The target is Rof, a transcriptional antiterminator from Cyclonatronum. Its site comprises helical residues Asp17, Glu20, Arg21, Ala23, Ile24 and Arg25, loop residues Arg26 and Glu27 and strand residues Ala47, Asp48 and Val49 of the sequence below.

Target: MSESEAPYTPIACALYDELERLAIRREEVRIVFRDLGQEHSRTDVIADVFSRDKQEFIKLKSGMEIRLDRLVSAGGIRFAGDHC

The starting design, a 74-residue minibinder, meets this site with its first and third helices.

Starting design: NFFFLNFNFDSPLSRDQMYAMYQELKRRARGFPSSELEILKQRFERALESVHRHNIHLVRVMIELLDELIAERQ

All structures and binding effects described here are computed, not measured. Each round makes substitutions in the binder and is compared with the current lead, initially the starting design.

## Round 1: position 64

Glu64, in binder helix 3, forms salt bridges with target Arg21 and Arg25. What does p.Glu64Asp do?

Prediction: Affinity increases, making this the current lead. Asp64 only grazes Arg25, but binder His57 gains packing and a hydrogen bond with Arg21. The shorter acid may free that arginine to settle elsewhere.

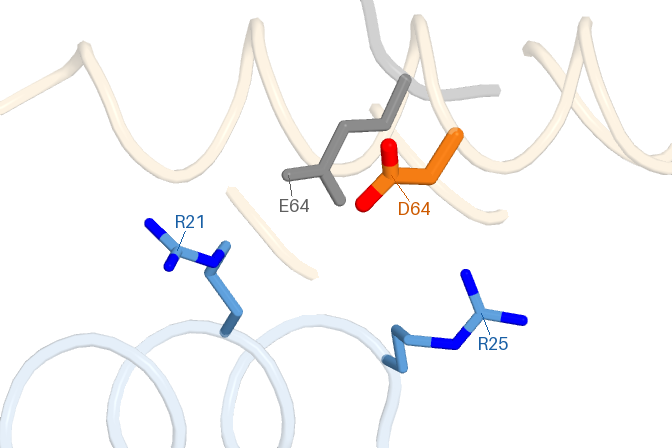
p.Glu64Asp beside target Arg21 and Arg25, with the old side chain gray, the new one orange and target residues blue. Throughout, dashed lines are the polar contacts of just the one model drawn; some don't hold up in repeat predictions, and the text doesn't count them.

## Round 2: position 61

Binder Val61, in helix 3, rests against target Arg21 and Arg25. How does p.Val61Thr fare?

Prediction: Affinity decreases. Thr61 touches target Ile24 and Arg25, while binder His57 loses Arg21. A hydroxyl probably suits this packed spot less than a methyl.

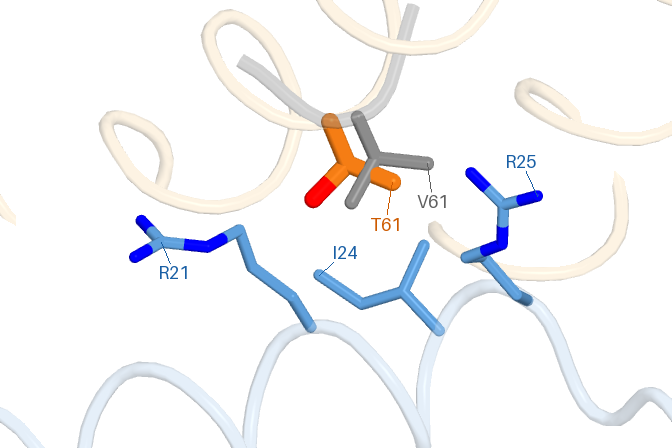
p.Val61Thr with target Arg21, Ile24 and Arg25.

## Round 3: position 61

What if p.Val61Trp replaces the same valine against target Arg21 and Arg25?

Prediction: Affinity decreases sharply, and no reliable pose emerges. The indole is probably too large, so Val61 stays.

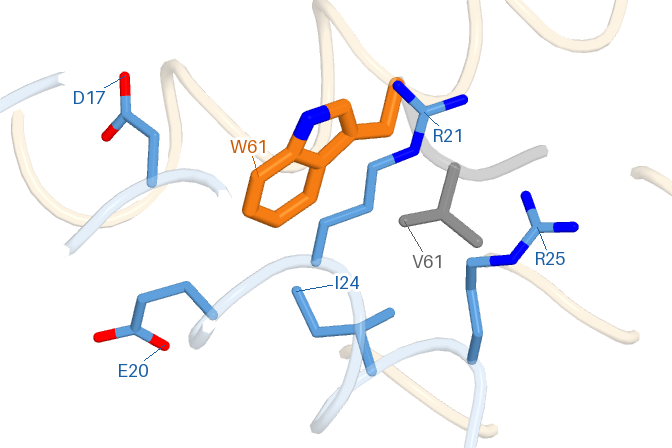
p.Val61Trp with target Arg21, Ile24 and Arg25.

## Round 4: position 19

Tyr19, in binder helix 1, lies against target Arg25 and Arg26. What follows from p.Tyr19Ala?

Prediction: Affinity increases, and the substitution is kept. Ala19 still touches Arg26, and binder Gln23 gains a hydrogen bond to the backbone of target Arg25. Removing the ring may let the helix sit more snugly.

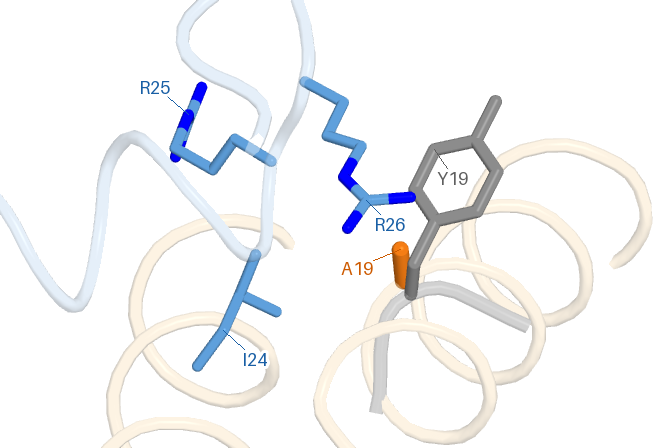
p.Tyr19Ala with target Ile24, Arg25 and Arg26.

## Round 5: position 22

Binder Tyr22, in helix 1, rests on target Arg25 and hydrogen-bonds to it and Glu27. What is the effect of p.Tyr22Asp?

Prediction: A large decrease in affinity comes with an uncertain binding mode. Aspartate lacks the ring's reach and surface, and may repel Glu27.

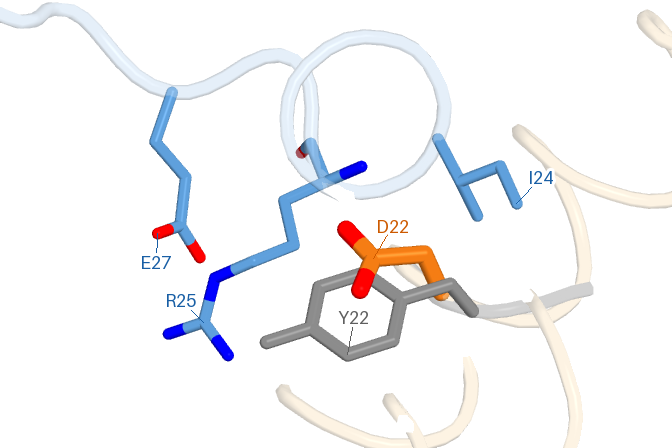
p.Tyr22Asp laid onto the earlier pose, with target Ile24, Arg25 and Glu27.

## Round 6: position 16

Asp16, in binder helix 1, forms a salt bridge with target Arg26. How does p.Asp16Leu compare?

Prediction: Affinity decreases greatly. Leu16 hardly reaches Arg26, the pose shifts, and binder Tyr22 loses its hydrogen bond to target Arg25. The charge pair probably helps position the helix.

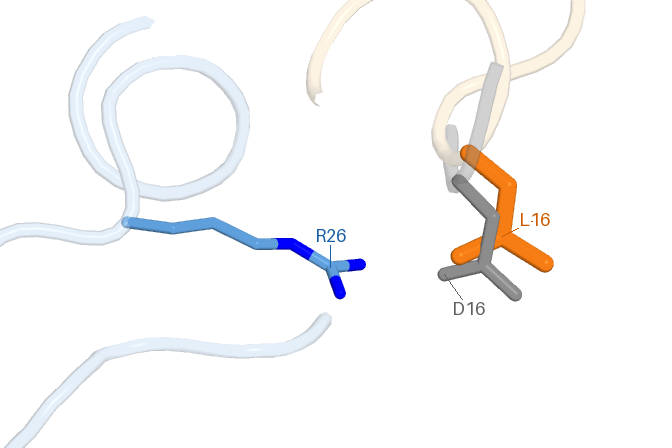
p.Asp16Leu with target Arg26.

## Round 7: position 58

Binder Leu58, in helix 3, contacts target Ile24. What happens with p.Leu58Trp?

Prediction: Affinity decreases. Trp58 keeps that contact, but binder Arg60 loses target Arg21 and binder Val61 loses target Arg25. The added bulk may nudge the helix away.

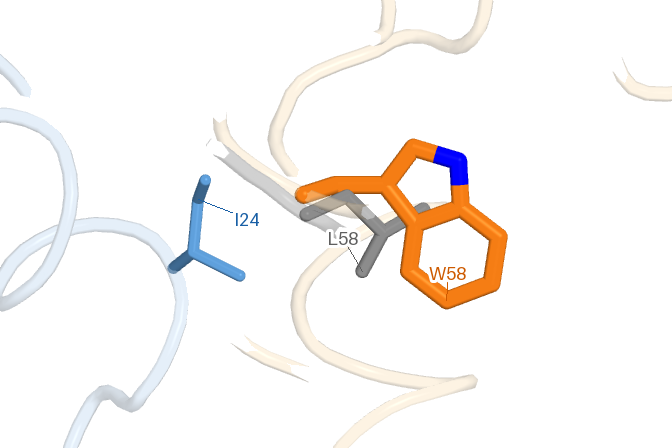
p.Leu58Trp with target Ile24.

## Round 8: position 15

Arg15, in binder helix 1, forms salt bridges with target Glu20 and Asp48, touches Ala23 and hydrogen-bonds to the Val49 backbone. What does p.Arg15Asn do?

Prediction: The result is a decrease in affinity. Asn15 merely brushes target Arg26 and Asp48, apparently lacking the length and charge for this acidic patch.

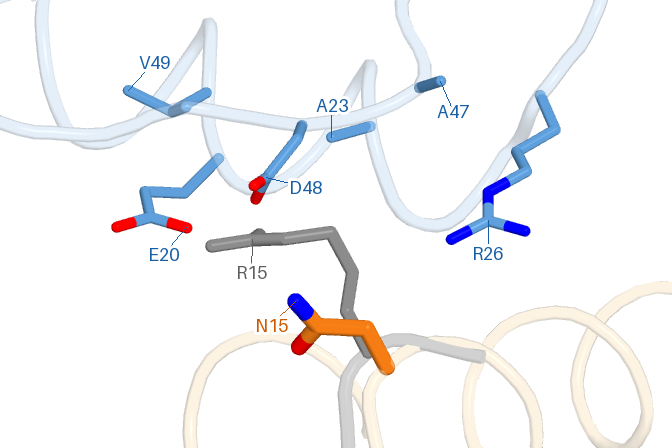
p.Arg15Asn with target Glu20, Ala23, Arg26, Asp48 and Val49.

## Round 9: position 19

Binder Ala19 touches target Arg26. Where does p.Ala19Ile lead?

Prediction: Affinity decreases. Ile19 adds contact with target Ile24, but binder Asp16, Tyr22 and Leu58 lose their links to target Arg26, Glu27 and Ile24, respectively. The branched side chain seems to disturb its neighbors' fit.

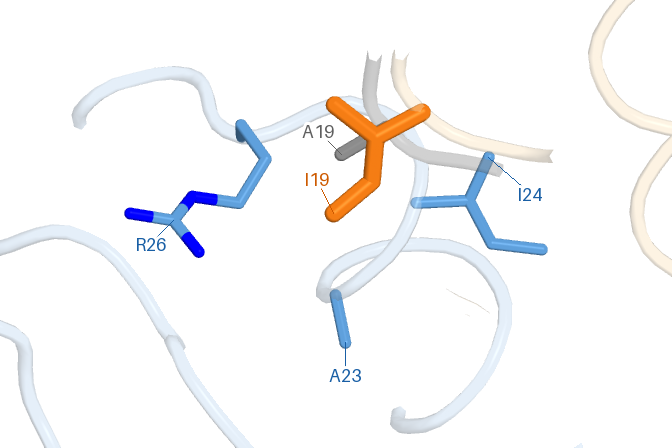
p.Ala19Ile with target Ala23, Ile24 and Arg26.

## Round 10: positions 16 and 22

Binder Asp16 pairs with target Arg26, while binder Tyr22 engages target Arg25 and Glu27. How does p.Asp16Gln/p.Tyr22Lys fare?

Prediction: Affinity decreases steeply, leaving no dependable pose. Losing the acid, losing the ring or placing lysine near the target's arginines could each contribute.

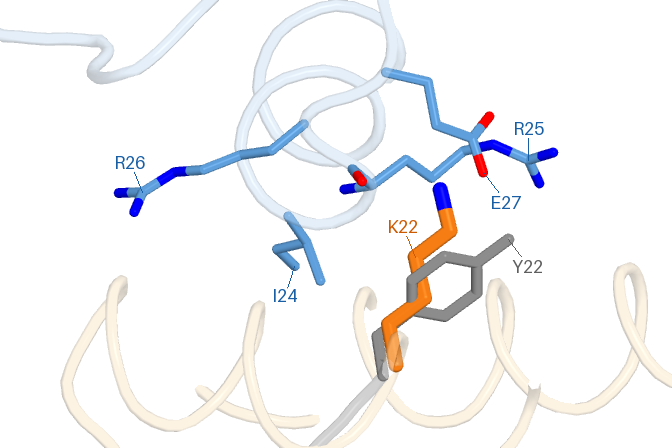
p.Tyr22Lys laid onto the earlier pose, with target Ile24, Arg25, Arg26 and Glu27.

## Round 11: position 15

Binder Arg15 bridges target Glu20 and Asp48. What comes of p.Arg15Glu?

Prediction: There is a large decrease in affinity, and the binder's placement becomes uncertain. Both target acids probably repel the glutamate.

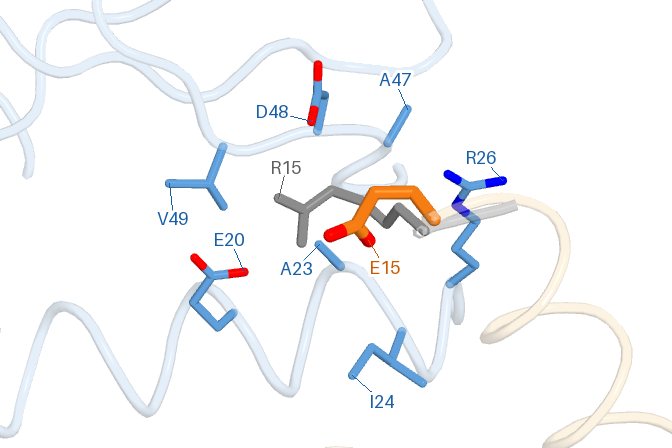
p.Arg15Glu laid onto the earlier pose, with target Glu20, Asp48 and Val49.

## Round 12: position 57

His57, in binder helix 3, lies against target Asp17, Glu20 and Arg21, hydrogen-bonding to the arginine. What does p.His57Asp do?

Prediction: Affinity decreases markedly, with no trustworthy complex. Repulsion from Asp17 and Glu20 plausibly outweighs any attraction to Arg21.

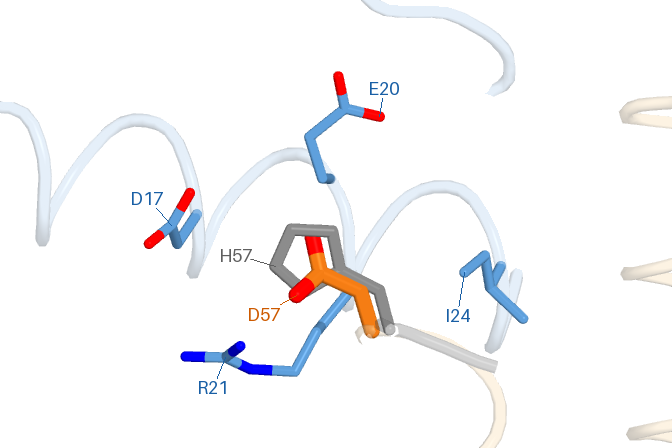
p.His57Asp laid onto the earlier pose, with target Asp17, Glu20 and Arg21.

## Round 13: positions 26 and 57

Lys26, in binder helix 1, forms a salt bridge with target Glu27, and binder His57 contacts target Asp17, Glu20 and Arg21. What follows from p.Lys26Ala/p.His57Tyr?

Prediction: Together they decrease affinity. Ala26 has no lasting target contact, and binder Tyr22 also loses Glu27. Tyr57 hydrogen-bonds to Asp17 and touches Glu20 but leaves Arg21. Either substitution could be responsible.

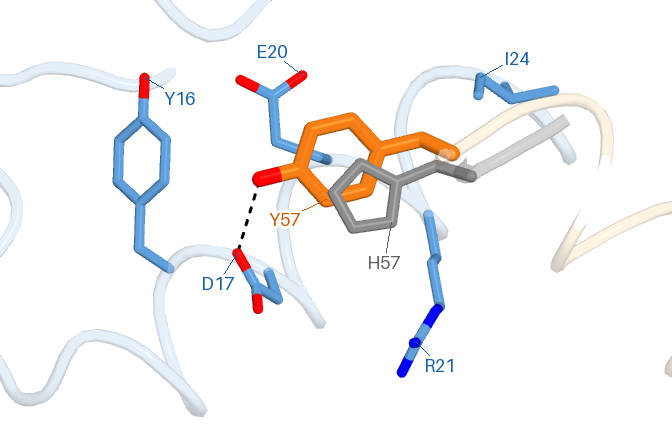
p.His57Tyr with target Asp17, Glu20 and Arg21.

## Round 14: position 15

Binder Arg15 reaches target Glu20, Ala23, Asp48 and Val49. How does p.Arg15Lys compare?

Prediction: Affinity is essentially unchanged, so the current lead keeps arginine. Lys15 retains only the Glu20 salt bridge and Ala23 contact, suggesting that a long, positive side chain matters more than the full network.

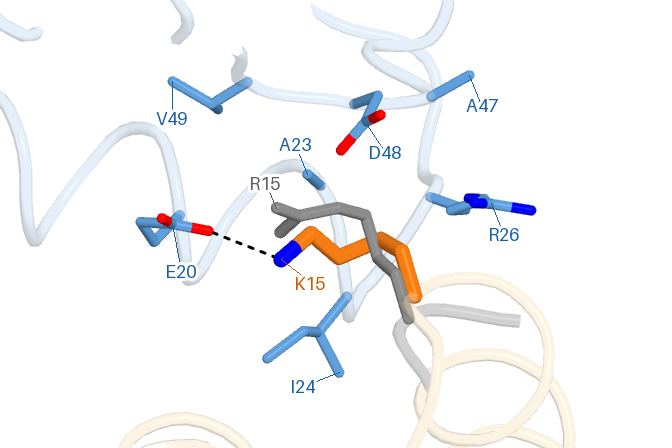
p.Arg15Lys with target Glu20, Ala23, Asp48 and Val49.

## Round 15: positions 23 and 57

Gln23, in binder helix 1, hydrogen-bonds to the backbone of target Arg25, and binder His57 contacts target Asp17, Glu20 and Arg21. What is the effect of p.Gln23Tyr/p.His57Ile?

Prediction: Affinity increases, and both substitutions enter the current lead. Tyr23 makes no persistent target contact, while Ile57 nestles against Glu20, Arg21 and Ile24. Binder Asp64 gains a salt bridge with Arg21, although binder Arg15 and Tyr22 each lose a hydrogen bond. Better nonpolar packing may explain the gain, but neither substitution is tested alone.

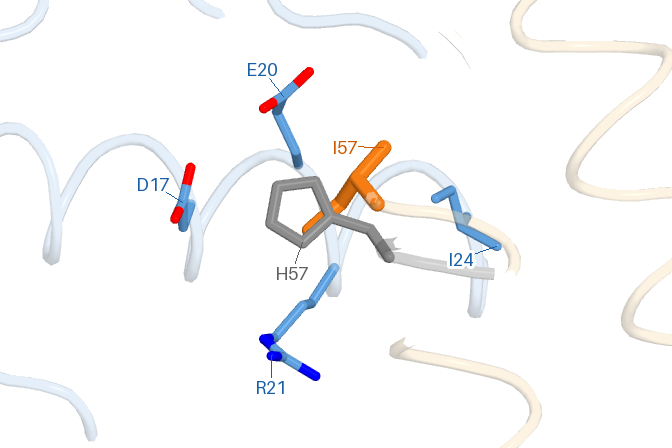
p.His57Ile with target Glu20, Arg21 and Ile24.

## Round 16: position 19

Binder Ala19 now touches target Ile24 and Arg26. What happens with p.Ala19Arg?

Prediction: Affinity decreases substantially. Arg19 sits against the like-charged Arg26, and the salt bridges from binder Asp16 and Lys26 disappear. Repulsion probably compounds the crowding.

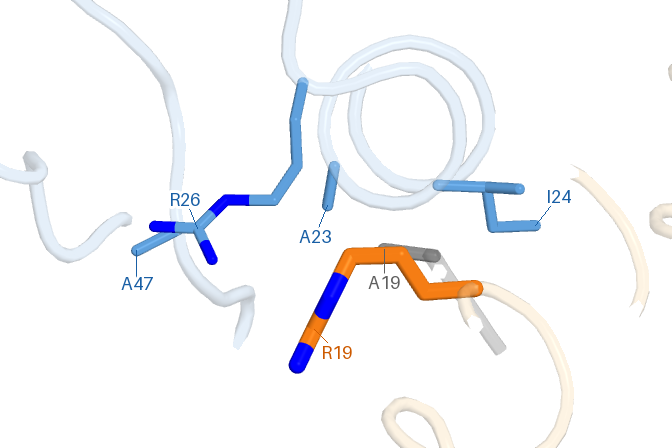
p.Ala19Arg with target Ile24 and Arg26.

## What the predictions favor

The best design comes from round 15 and carries p.Tyr19Ala/p.Gln23Tyr/p.His57Ile/p.Glu64Asp. Its predicted affinity is far above the starting design's, and its interface is modelled with confidence.

Final design: NFFFLNFNFDSPLSRDQMAAMYYELKRRARGFPSSELEILKQRFERALESVHRHNIILVRVMIDLLDELIAERQ

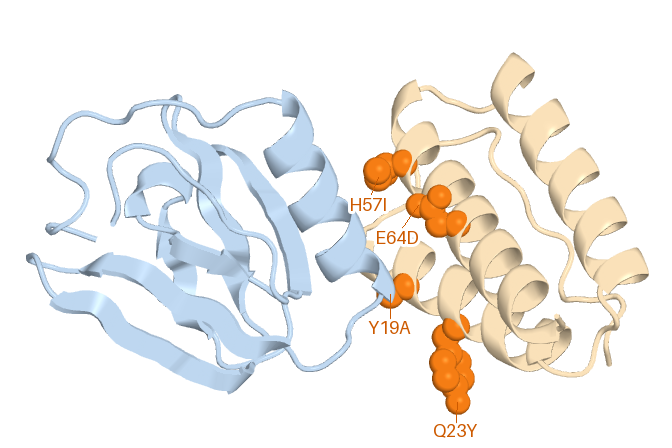
The final complex, with the target pale blue, the binder pale orange and side chains that differ from the start as orange spheres.

The predictions favor a nonpolar center around target Ile24, formed by binder Met18, Ala19, Tyr22, Ile57, Leu58 and Val61. Among the residues tried, position 19 does best small, 22 as tyrosine, 58 as leucine and 61 as valine. Isoleucine at 57 is supported only alongside Tyr23.

Around this center, the models favor complementary charges. Binder position 15 wants arginine or lysine facing target Glu20, and 16 wants aspartate facing target Arg26. At 64, aspartate is preferred to glutamate and finally pairs with target Arg21. Binder Lys26 and Glu68 pair with target Glu27 and Arg25, though neither is tested alone.

The predictions argue against acids at binder positions 15, 22 and 57, larger side chains at 19 (especially arginine), leucine at 16, threonine at 61 and tryptophan at 58 or 61.